The binder covered a stretch of β-sheet, together with the neighboring helix and loops, on a DUF4426 domain-containing protein from Reinekea. This surface mixes aromatic and aliphatic side chains with several acidic ones. No binding was measured: all structures and outcomes described here were computed.

Target sequence, possibly one domain of the full protein: MTTLTRLGMLLLTAFISVTVTAEQKVEFEGHELHYIVLNTTEIPPQVAEQYDIVRSGKRAFINLAVLRQTDDGYGTPVSAEISAVQRSLIGQTLDIELAEIREGDAIYYIGTFPIINRETLWFDVTLSVPNGPDYEFSFPQQVWQE

Starting design, a 65-residue minibinder: QDELEFKYLLQTHGLSAAQMLKEAKSVVENGEENPDEKIEEIFKEYPGVSDEVKEKAKRYLKKLQ

Co-folded model of the target and the binder:
């Protein structure tokens, strides 16, 4: 096999990997962390009122969910001790205050933070599953003011 | 099988998706007339929920009908 043949196969694999990056989850030690960052105006008004979330085009929210993996592949929600820190590219940090929200069997951790328009921010998440693993995960996200 | 997949959607795509899915499922469970039309009206209220989640939900909800 020549170097060019291996490079061509890597390029094909890279295209497939780009489709995988559409999922906002990470797997760790028999668990999954699902994450989403959106503008608070995307939270329906009745939901925002119920959970005391201020809807504003200048504020975003982070929504985190932890599942223990199961043999059927769908997982079981679990509670966790979880923290999130927003970090700018110049190293300024802001602790995000998270609240646990339960909807039926679902367990979410939600916090809001101010949007810095057109800036890519880093989110550092630390979690500990009771009688389970500890995990640290960081991801970049850009959020637009509305 | 399909119920577990729907439960997974509820648990993994955030608070807004969970509320949308619960409202849409209620339309079917209550036996409302024209459920597909009412489900689409519900989905319009949730622009922050991706079309992928909405499509998966519609497939499950159709099977319940």
């Amino acid at each position: 096999m020549t170097t060019l043949t291996r490079l061509g196969m890597l390029l094909l694999t890279a295209f497939i990997s780009v489709t995988v990056t559409a999922e906002q989850k990470v797997e760790f030690e028999g668990h999954e962390l699902h994450y989403i960052v959106l503008n608070t105006t995307e939270i329906p008004p009745q939901v925002a009122e119920q959970y005391d979330i201020v809807r504003s085009g200048k504020r975003a929210f982070i929504n985190l969910a932890v599942l223990r993996q199961t043999d059927d592949g769908y997982g079981t929600p679990v509670s966790a001790e979880i923290s999130a820190v927003q970090r700018s590219l110049i190293g300024q940090t802001l602790d995000i205050e998270l609240a646990e929200i339960r909807e039926g069997d679902a367990i979410y951790y939600i916090g809001t933070f101010p949007i810095i328009n057109r800036e890519t921010l880093w989110f550092d998440v630390t979690l500990s599953v009771p009688n389970g693993p500890d995990y640290e995960f960081s991801f970049p996200q850009q959020v637009w003011q509305e | 099988q399909d119920e577990l997949e729907f439960k997974y959607l509820l648990q993994t795509h955030g608070l807004s998706a969970a509320q949308m899915l619960k409202e849409a499922k209620s339309v079917v469970e209550n036996g409302e007339e024209n459920p597909d039309e009412k489900i689409e009206e519900i989905f319009k209220e949730y622009p922050g929920v991706s079309d992928e989640v909405k499509e998966k939900a519609k497939r499950y909800l159709k099977k319940l009908q």

The binder's first helix lay against target H34, L67, Y74 and P77, and its second against target V47, Y51 and Y108. The starting design served as the current lead until a variant outranked it.

## Design 1

The E5D+Y8R+S16D variant showed much poorer predicted binding. In the current lead, binder E5 and Y8 both rested on target Y74, and Y8 also contacted L67 and hydrogen-bonded to E32. Binder S16 only grazed the target near E42. The variant could not be placed reliably, so its new contacts were unknown, though losing the ring at position 8 was a plausible cost.

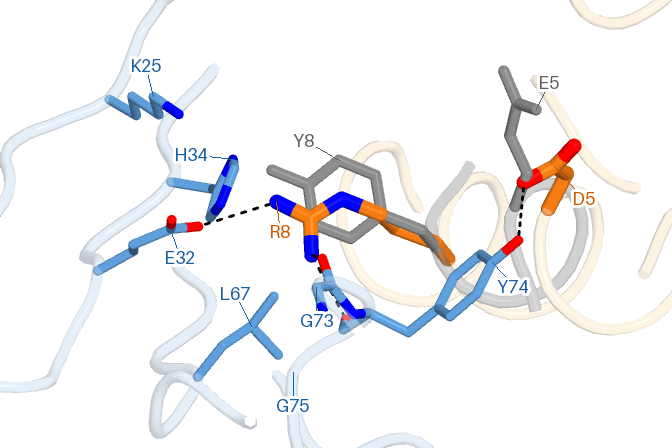
Y8R and E5D near target E32, L67 and Y74, with old side chains in gray, new ones in orange and target residues in blue. Each close-up shows one of several predicted models, with close polar atoms joined by dashes; a bond that most other predictions lack is treated as absent in the text.

## Design 2

It seemed that L4F+E5A+K22R, placed in the current lead, was highly unfavorable to modelled binding. Binder L4 and E5 had leaned on target Y74, while K22 formed a salt bridge with target E103. Arginine kept that positive charge, but no dependable complex emerged, and the three effects could not be separated.

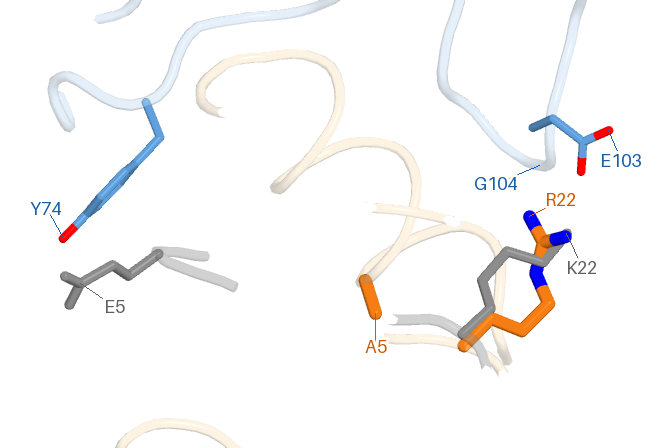
K22R and E5A, overlaid on the earlier pose, with target Y74 and E103.

## Design 3

Y8H was predicted to bind more weakly than the current lead. Histidine is still aromatic, but it is smaller and more polar than tyrosine. It probably could not both cover target L67 and Y74 and reach E32, although its position was too uncertain to confirm this.

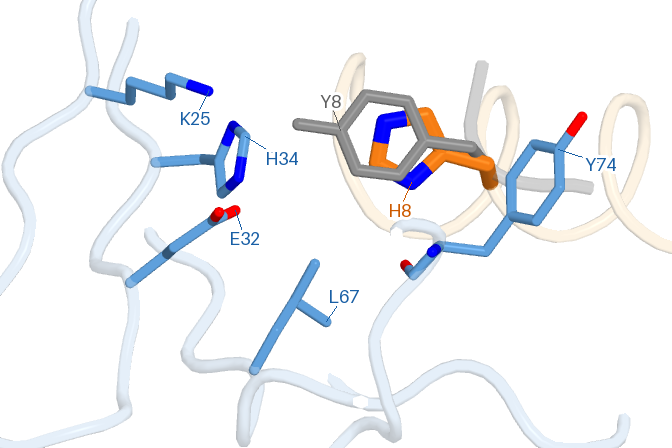
Y8H beside target E32, H34, L67 and Y74.

## Design 4

For the L4F variant, the computed verdict was an impaired binder. Binder L4 had sat against target Y74. Phenylalanine might be expected to pair well with a tyrosine ring, yet the variant had no well-defined binding mode. The larger, stiffer side chain may have fitted poorly there.

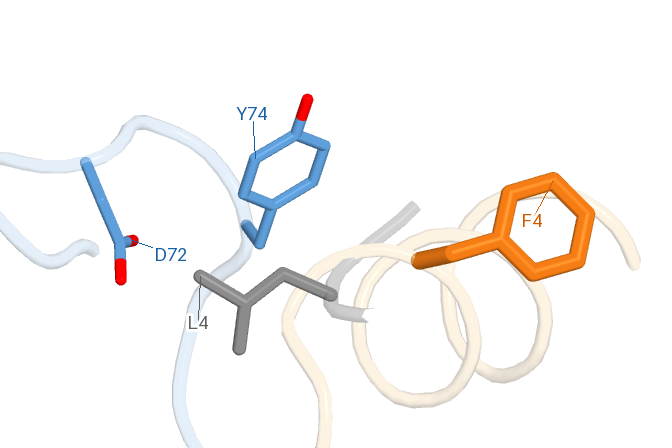
L4F, overlaid on the earlier pose, with target D72 and Y74.

## Design 5

As for E5D, the binder ended up binding worse in the prediction, with its placement unresolved. Aspartate keeps the charge of glutamate but is one methylene shorter and less favorable in a helix. Either difference could have disturbed the contact between binder position 5 and target Y74.

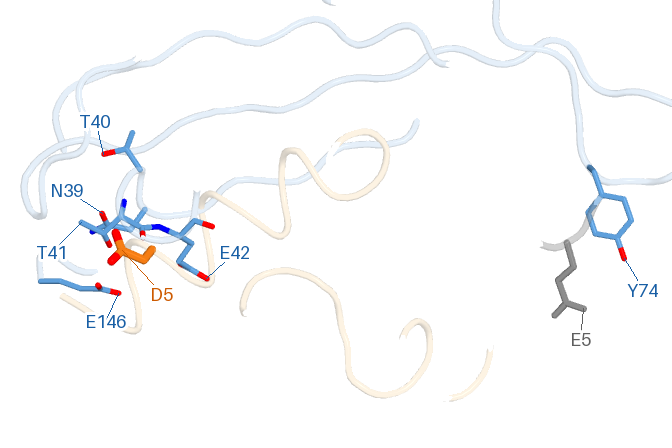
E5D, overlaid on the earlier pose, with target E42 and Y74 among the residues drawn.

## Design 6

Y8F+T12Y+Q19D weakened predicted binding. It removed the hydroxyl suited to bonding with target E32, put a large ring where binder T12 met target H34 and L67, and set an acid where binder Q19 touched target V47. Any of these could have mattered, and no trustworthy structure was available to decide.

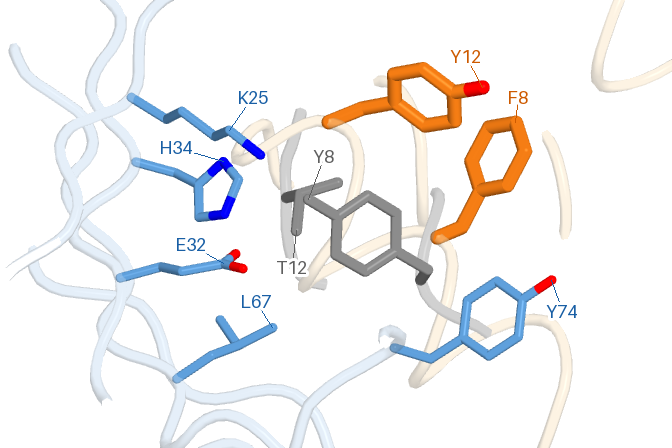
Y8F and T12Y, overlaid on the earlier pose, with target E32, H34 and L67.

## Design 7

The L10I+L15F+S16R variant showed far poorer computed binding and no settled orientation. Binder L10 had bonded to target Y108 through its backbone, and S16 was peripheral. Binder L15 had nestled among target V47, Y51, Y108 and I110, so crowding by phenylalanine was a reasonable but unproven explanation.

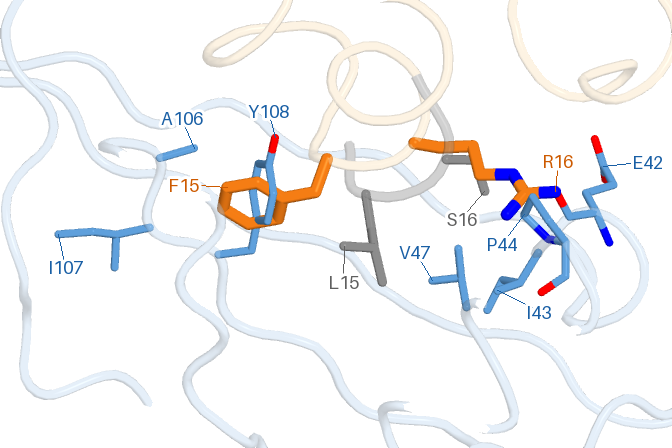
L15F and S16R, overlaid on the earlier pose, with target P44, V47 and Y108.

## Design 8

In the current lead, Y8M+G14Y+P47R appeared strongly unfavorable to predicted binding. Binder G14 and P47 had made only glancing contacts, but glycine and proline often set the shape of a loop. Replacing them while also removing the Y8 ring may have cost both shape and packing; the variant's own contacts could not be established.

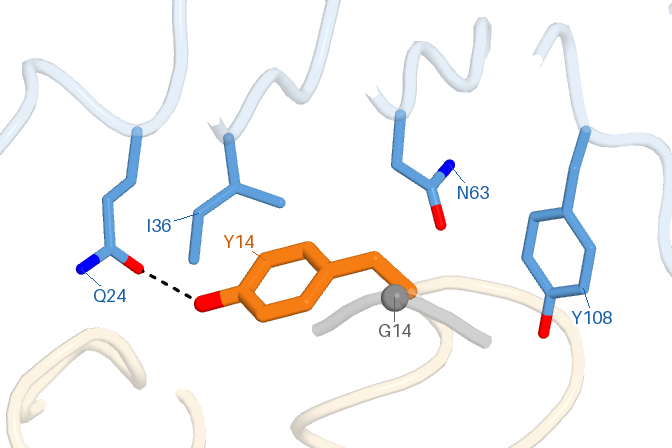
G14Y with target I36, N63 and Y108.

## Design 9

A18K and the current lead were equivalent in modelled binding. Binder A18 had touched target Y108. Lysine kept that contact, extended to target A106 and E103, and hydrogen-bonded to the E103 backbone. Elsewhere, binder E52 came close to target E23, a pairing of like charges that may have offset the gain. The substitution was not kept.

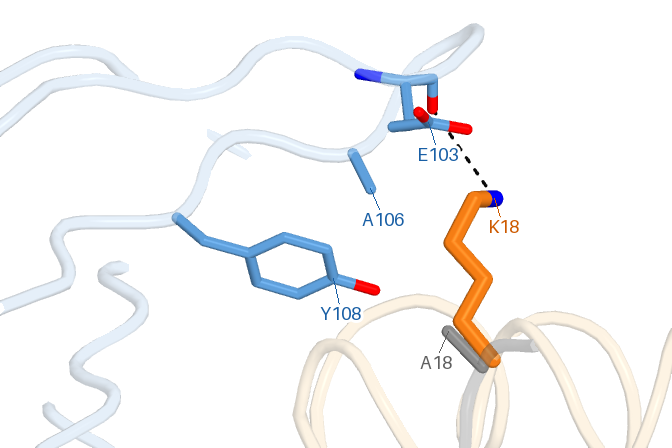
A18K with target E103, A106 and Y108.

## Design 10

For Q11T+T12V+P47A, the predicted verdict was a severely impaired binder. Binder Q11 had rested on target P77, and T12 on H34 and L67. Threonine shortened the reach of position 11, valine removed the hydroxyl at 12, and alanine may have loosened a loop. The complex was too uncertain to single out a cause.

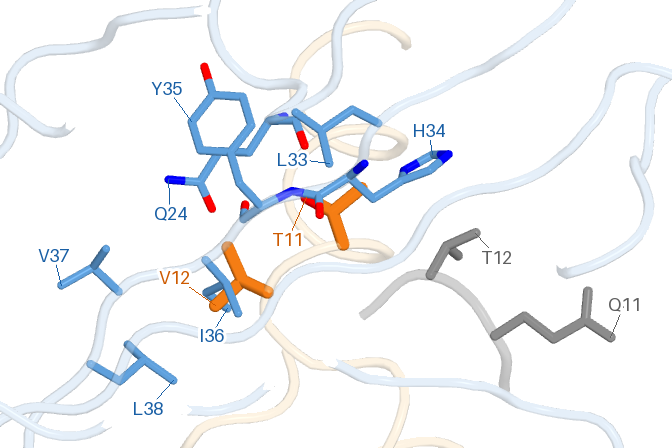
Q11T and T12V, overlaid on the earlier pose, with target H34, I36 and L38.

## Design 11

With Q19E, the binder ended up binding much worse in the model, which could not position it with confidence. Binder Q19 had lain against target V47. Glutamate is almost the same shape, which pointed to charge as the problem: an acid is costly to shield from water against a nonpolar side chain, particularly on an already acidic surface.

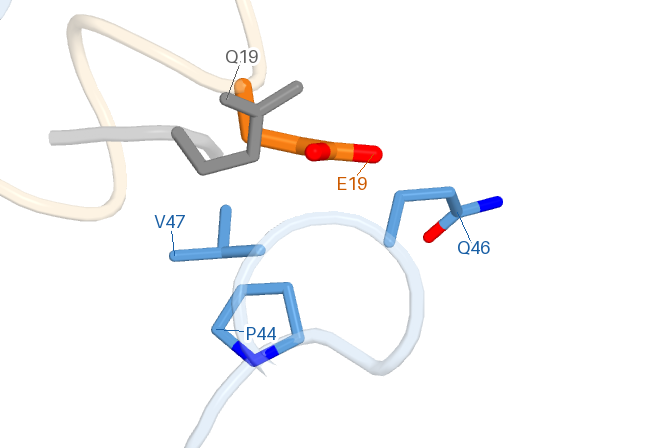
Q19E with target P44, Q46 and V47.

## Design 12

E5I+Y8W+A18K sharply weakened computed binding and left the interface undefined. A18K had been tolerated alone, so suspicion fell on binder positions 5 and 8, both of which had contacted target Y74. A branched isoleucine and a bulky tryptophan may not have fitted together around that ring.

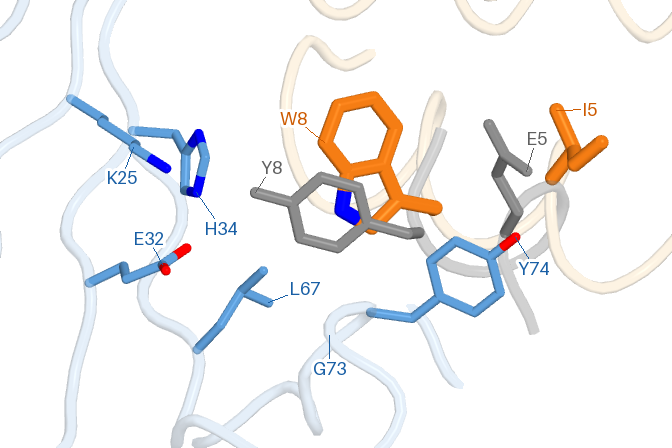
Y8W and E5I with target E32, L67 and Y74.

## Design 13

The L4F+K7V+K22Q variant showed much poorer predicted binding, without a credible docked structure. It removed the charges behind the salt bridges from binder K7 to target D105 and from binder K22 to target E103. The drop exceeded that of L4F alone, suggesting that one or both lysines had been useful.

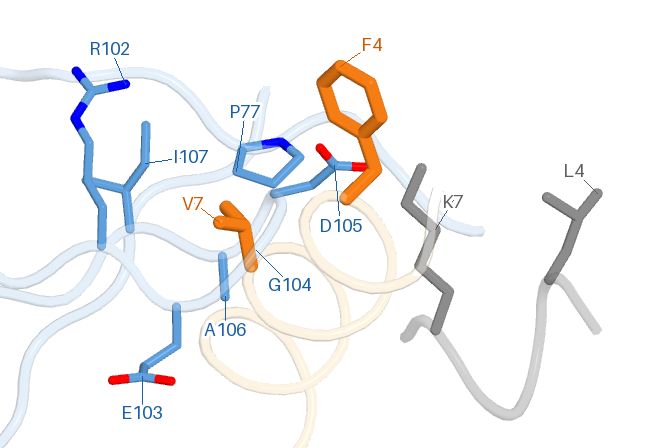
K7V and L4F, overlaid on the earlier pose, with target P77, E103 and D105.

## Design 14

L4V+Y8Q+G14M seemed highly unfavorable to modelled binding when placed in the current lead. It reduced the nonpolar surface that binder positions 4 and 8 had offered to target Y74, and it added a side chain at the loop glycine near target N63 and Y108. With no firm placement, the individual contributions stayed unknown.

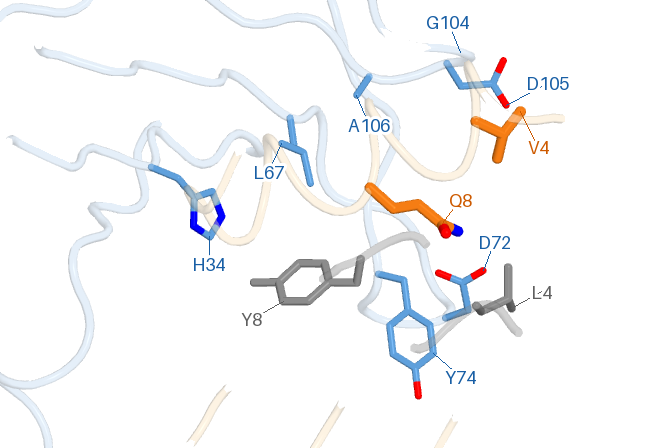
Y8Q and L4V, overlaid on the earlier pose, with target H34, L67 and Y74.

## Design 15

Against the current lead, L4E+L10I+Q11R was predicted to bind far more strongly. Binder R11 kept glutamine's contact with target P77 and added a hydrogen bond to the G75 backbone and a salt bridge with D105. Binder I10 preserved the backbone bond to target Y108, and E4 still lay on Y74, although close to the like-charged D72.

Arginine's length and positive charge suited this acidic edge and offered the likeliest explanation, but none of the three substitutions was tested alone. All were carried forward in the new current lead.

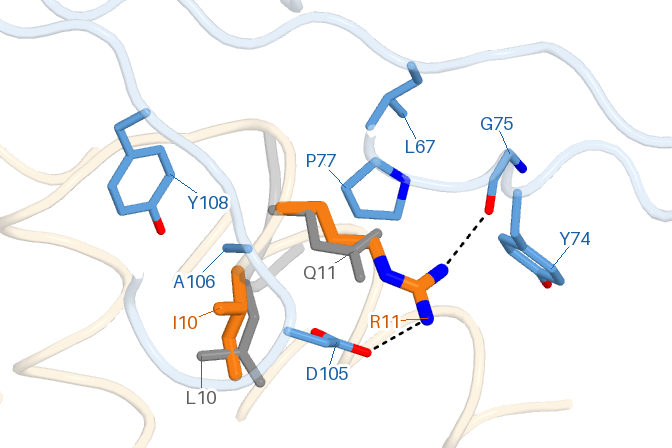
Q11R and L10I with target G75, P77, D105 and Y108.

## Design 16

For G48P, the computed verdict was an equivalent binder. Binder G48 had only brushed target L38 and E42. Proline settled against target P44, as did binder S16, but these added contacts brought no clear benefit. The current lead was unchanged.

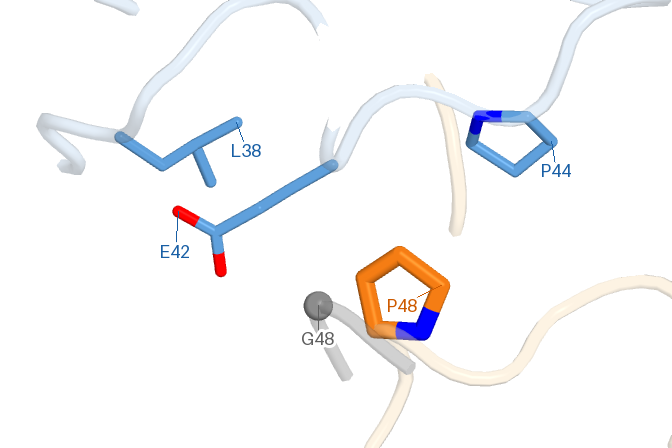
G48P with target L38, E42 and P44.

## Design 17

As for G14Y, the binder ended up with worse predicted binding. In the current lead, the backbone of binder G14 hydrogen-bonded to target Y108. Tyrosine reached target I36, L38 and N63, but that bond disappeared, as did the contact between binder Y8 and target L67. Making room for the ring apparently cost more than its packing returned.

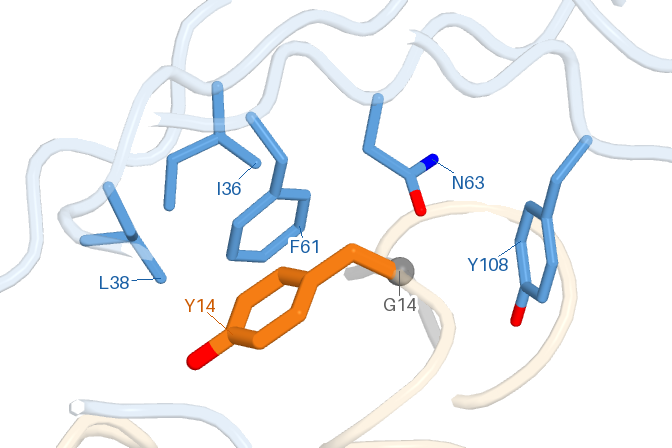
G14Y with target I36, L38, N63 and Y108.

## Design 18

L15Y greatly weakened modelled binding, and no reliable complex was obtained. Binder L15 had occupied a pocket lined by target V47, Y51, F61 and Y108, with its backbone bonded to N63. Tyrosine was probably too large or the wrong shape, consistent with the earlier loss in the design containing L15F.

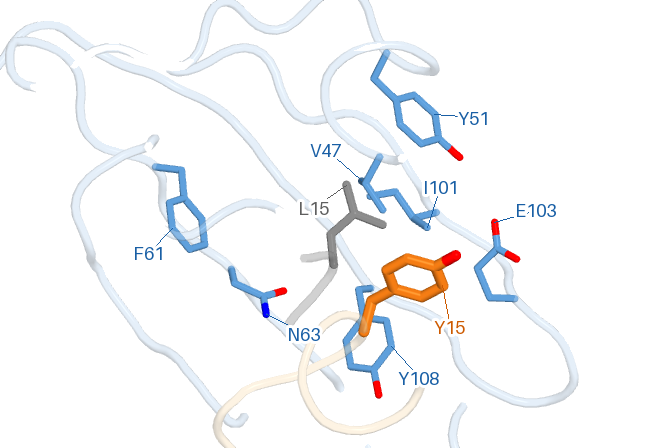
L15Y with target V47, Y51, F61 and Y108.

## Design 19

The A18S variant showed better predicted binding and became the current lead. Binder position 18 rested on target Y108 both before and after. Serine is small and adds a hydroxyl, but it made no new hydrogen bond to the target, so the contacts did not explain the gain.

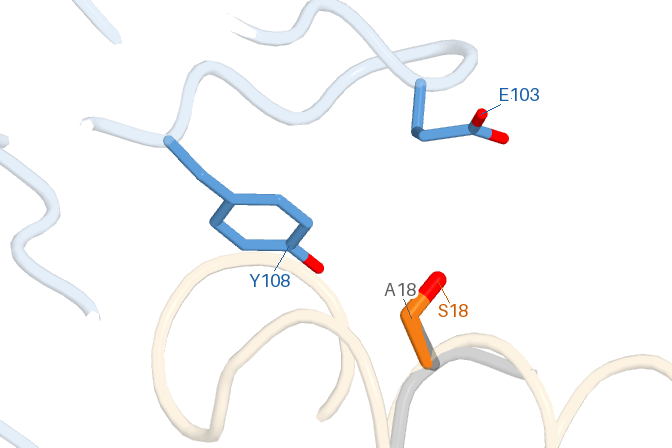
A18S with target E103 and Y108.

## The final design

The best design overall carried L4E+L10I+Q11R+A18S. Its predicted binding was far better than that of the starting design, and its interface was modelled with confidence.

Final sequence: QDEEEFKYLIRTHGLSASQMLKEAKSVVENGEENPDEKIEEIFKEYPGVSDEVKEKAKRYLKKLQ

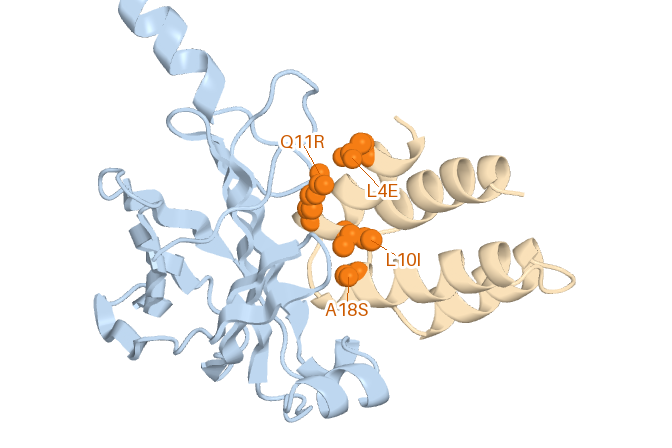
The final complex, with the target in pale blue, the binder in pale orange and side chains that differ from the start as orange spheres.

## What the predictions favored

The core of the interface was binder L15 in the pocket formed by target V47, Y51, F61 and Y108. Around it, the backbones of binder I10 and G14 bonded to target Y108, and that of L15 to N63. The predictions favored leucine at 15 and glycine at 14, and every design that enlarged either fared worse.

On the first helix, they favored tyrosine at 8 against target L67 and Y74, and glutamate over aspartate at 5. Binder T12 covered target H34 and L67, though it was never varied alone. Arginine at 11 came with the largest gain, alongside E4 and I10. In the final model it lay on target L67 and P77 and bonded to the G75 backbone, but its salt bridge with D105 was absent, making that pairing less certain.

On the second helix, the predictions favored serine at 18 and neutral glutamine at 19, while binder K22 kept its salt bridge with target E103. The substitutions to avoid were an acid at 19, phenylalanine at 4, histidine at 8 and tyrosine at 14 or 15. Extra contacts alone, as with A18K and G48P, did not improve predicted binding.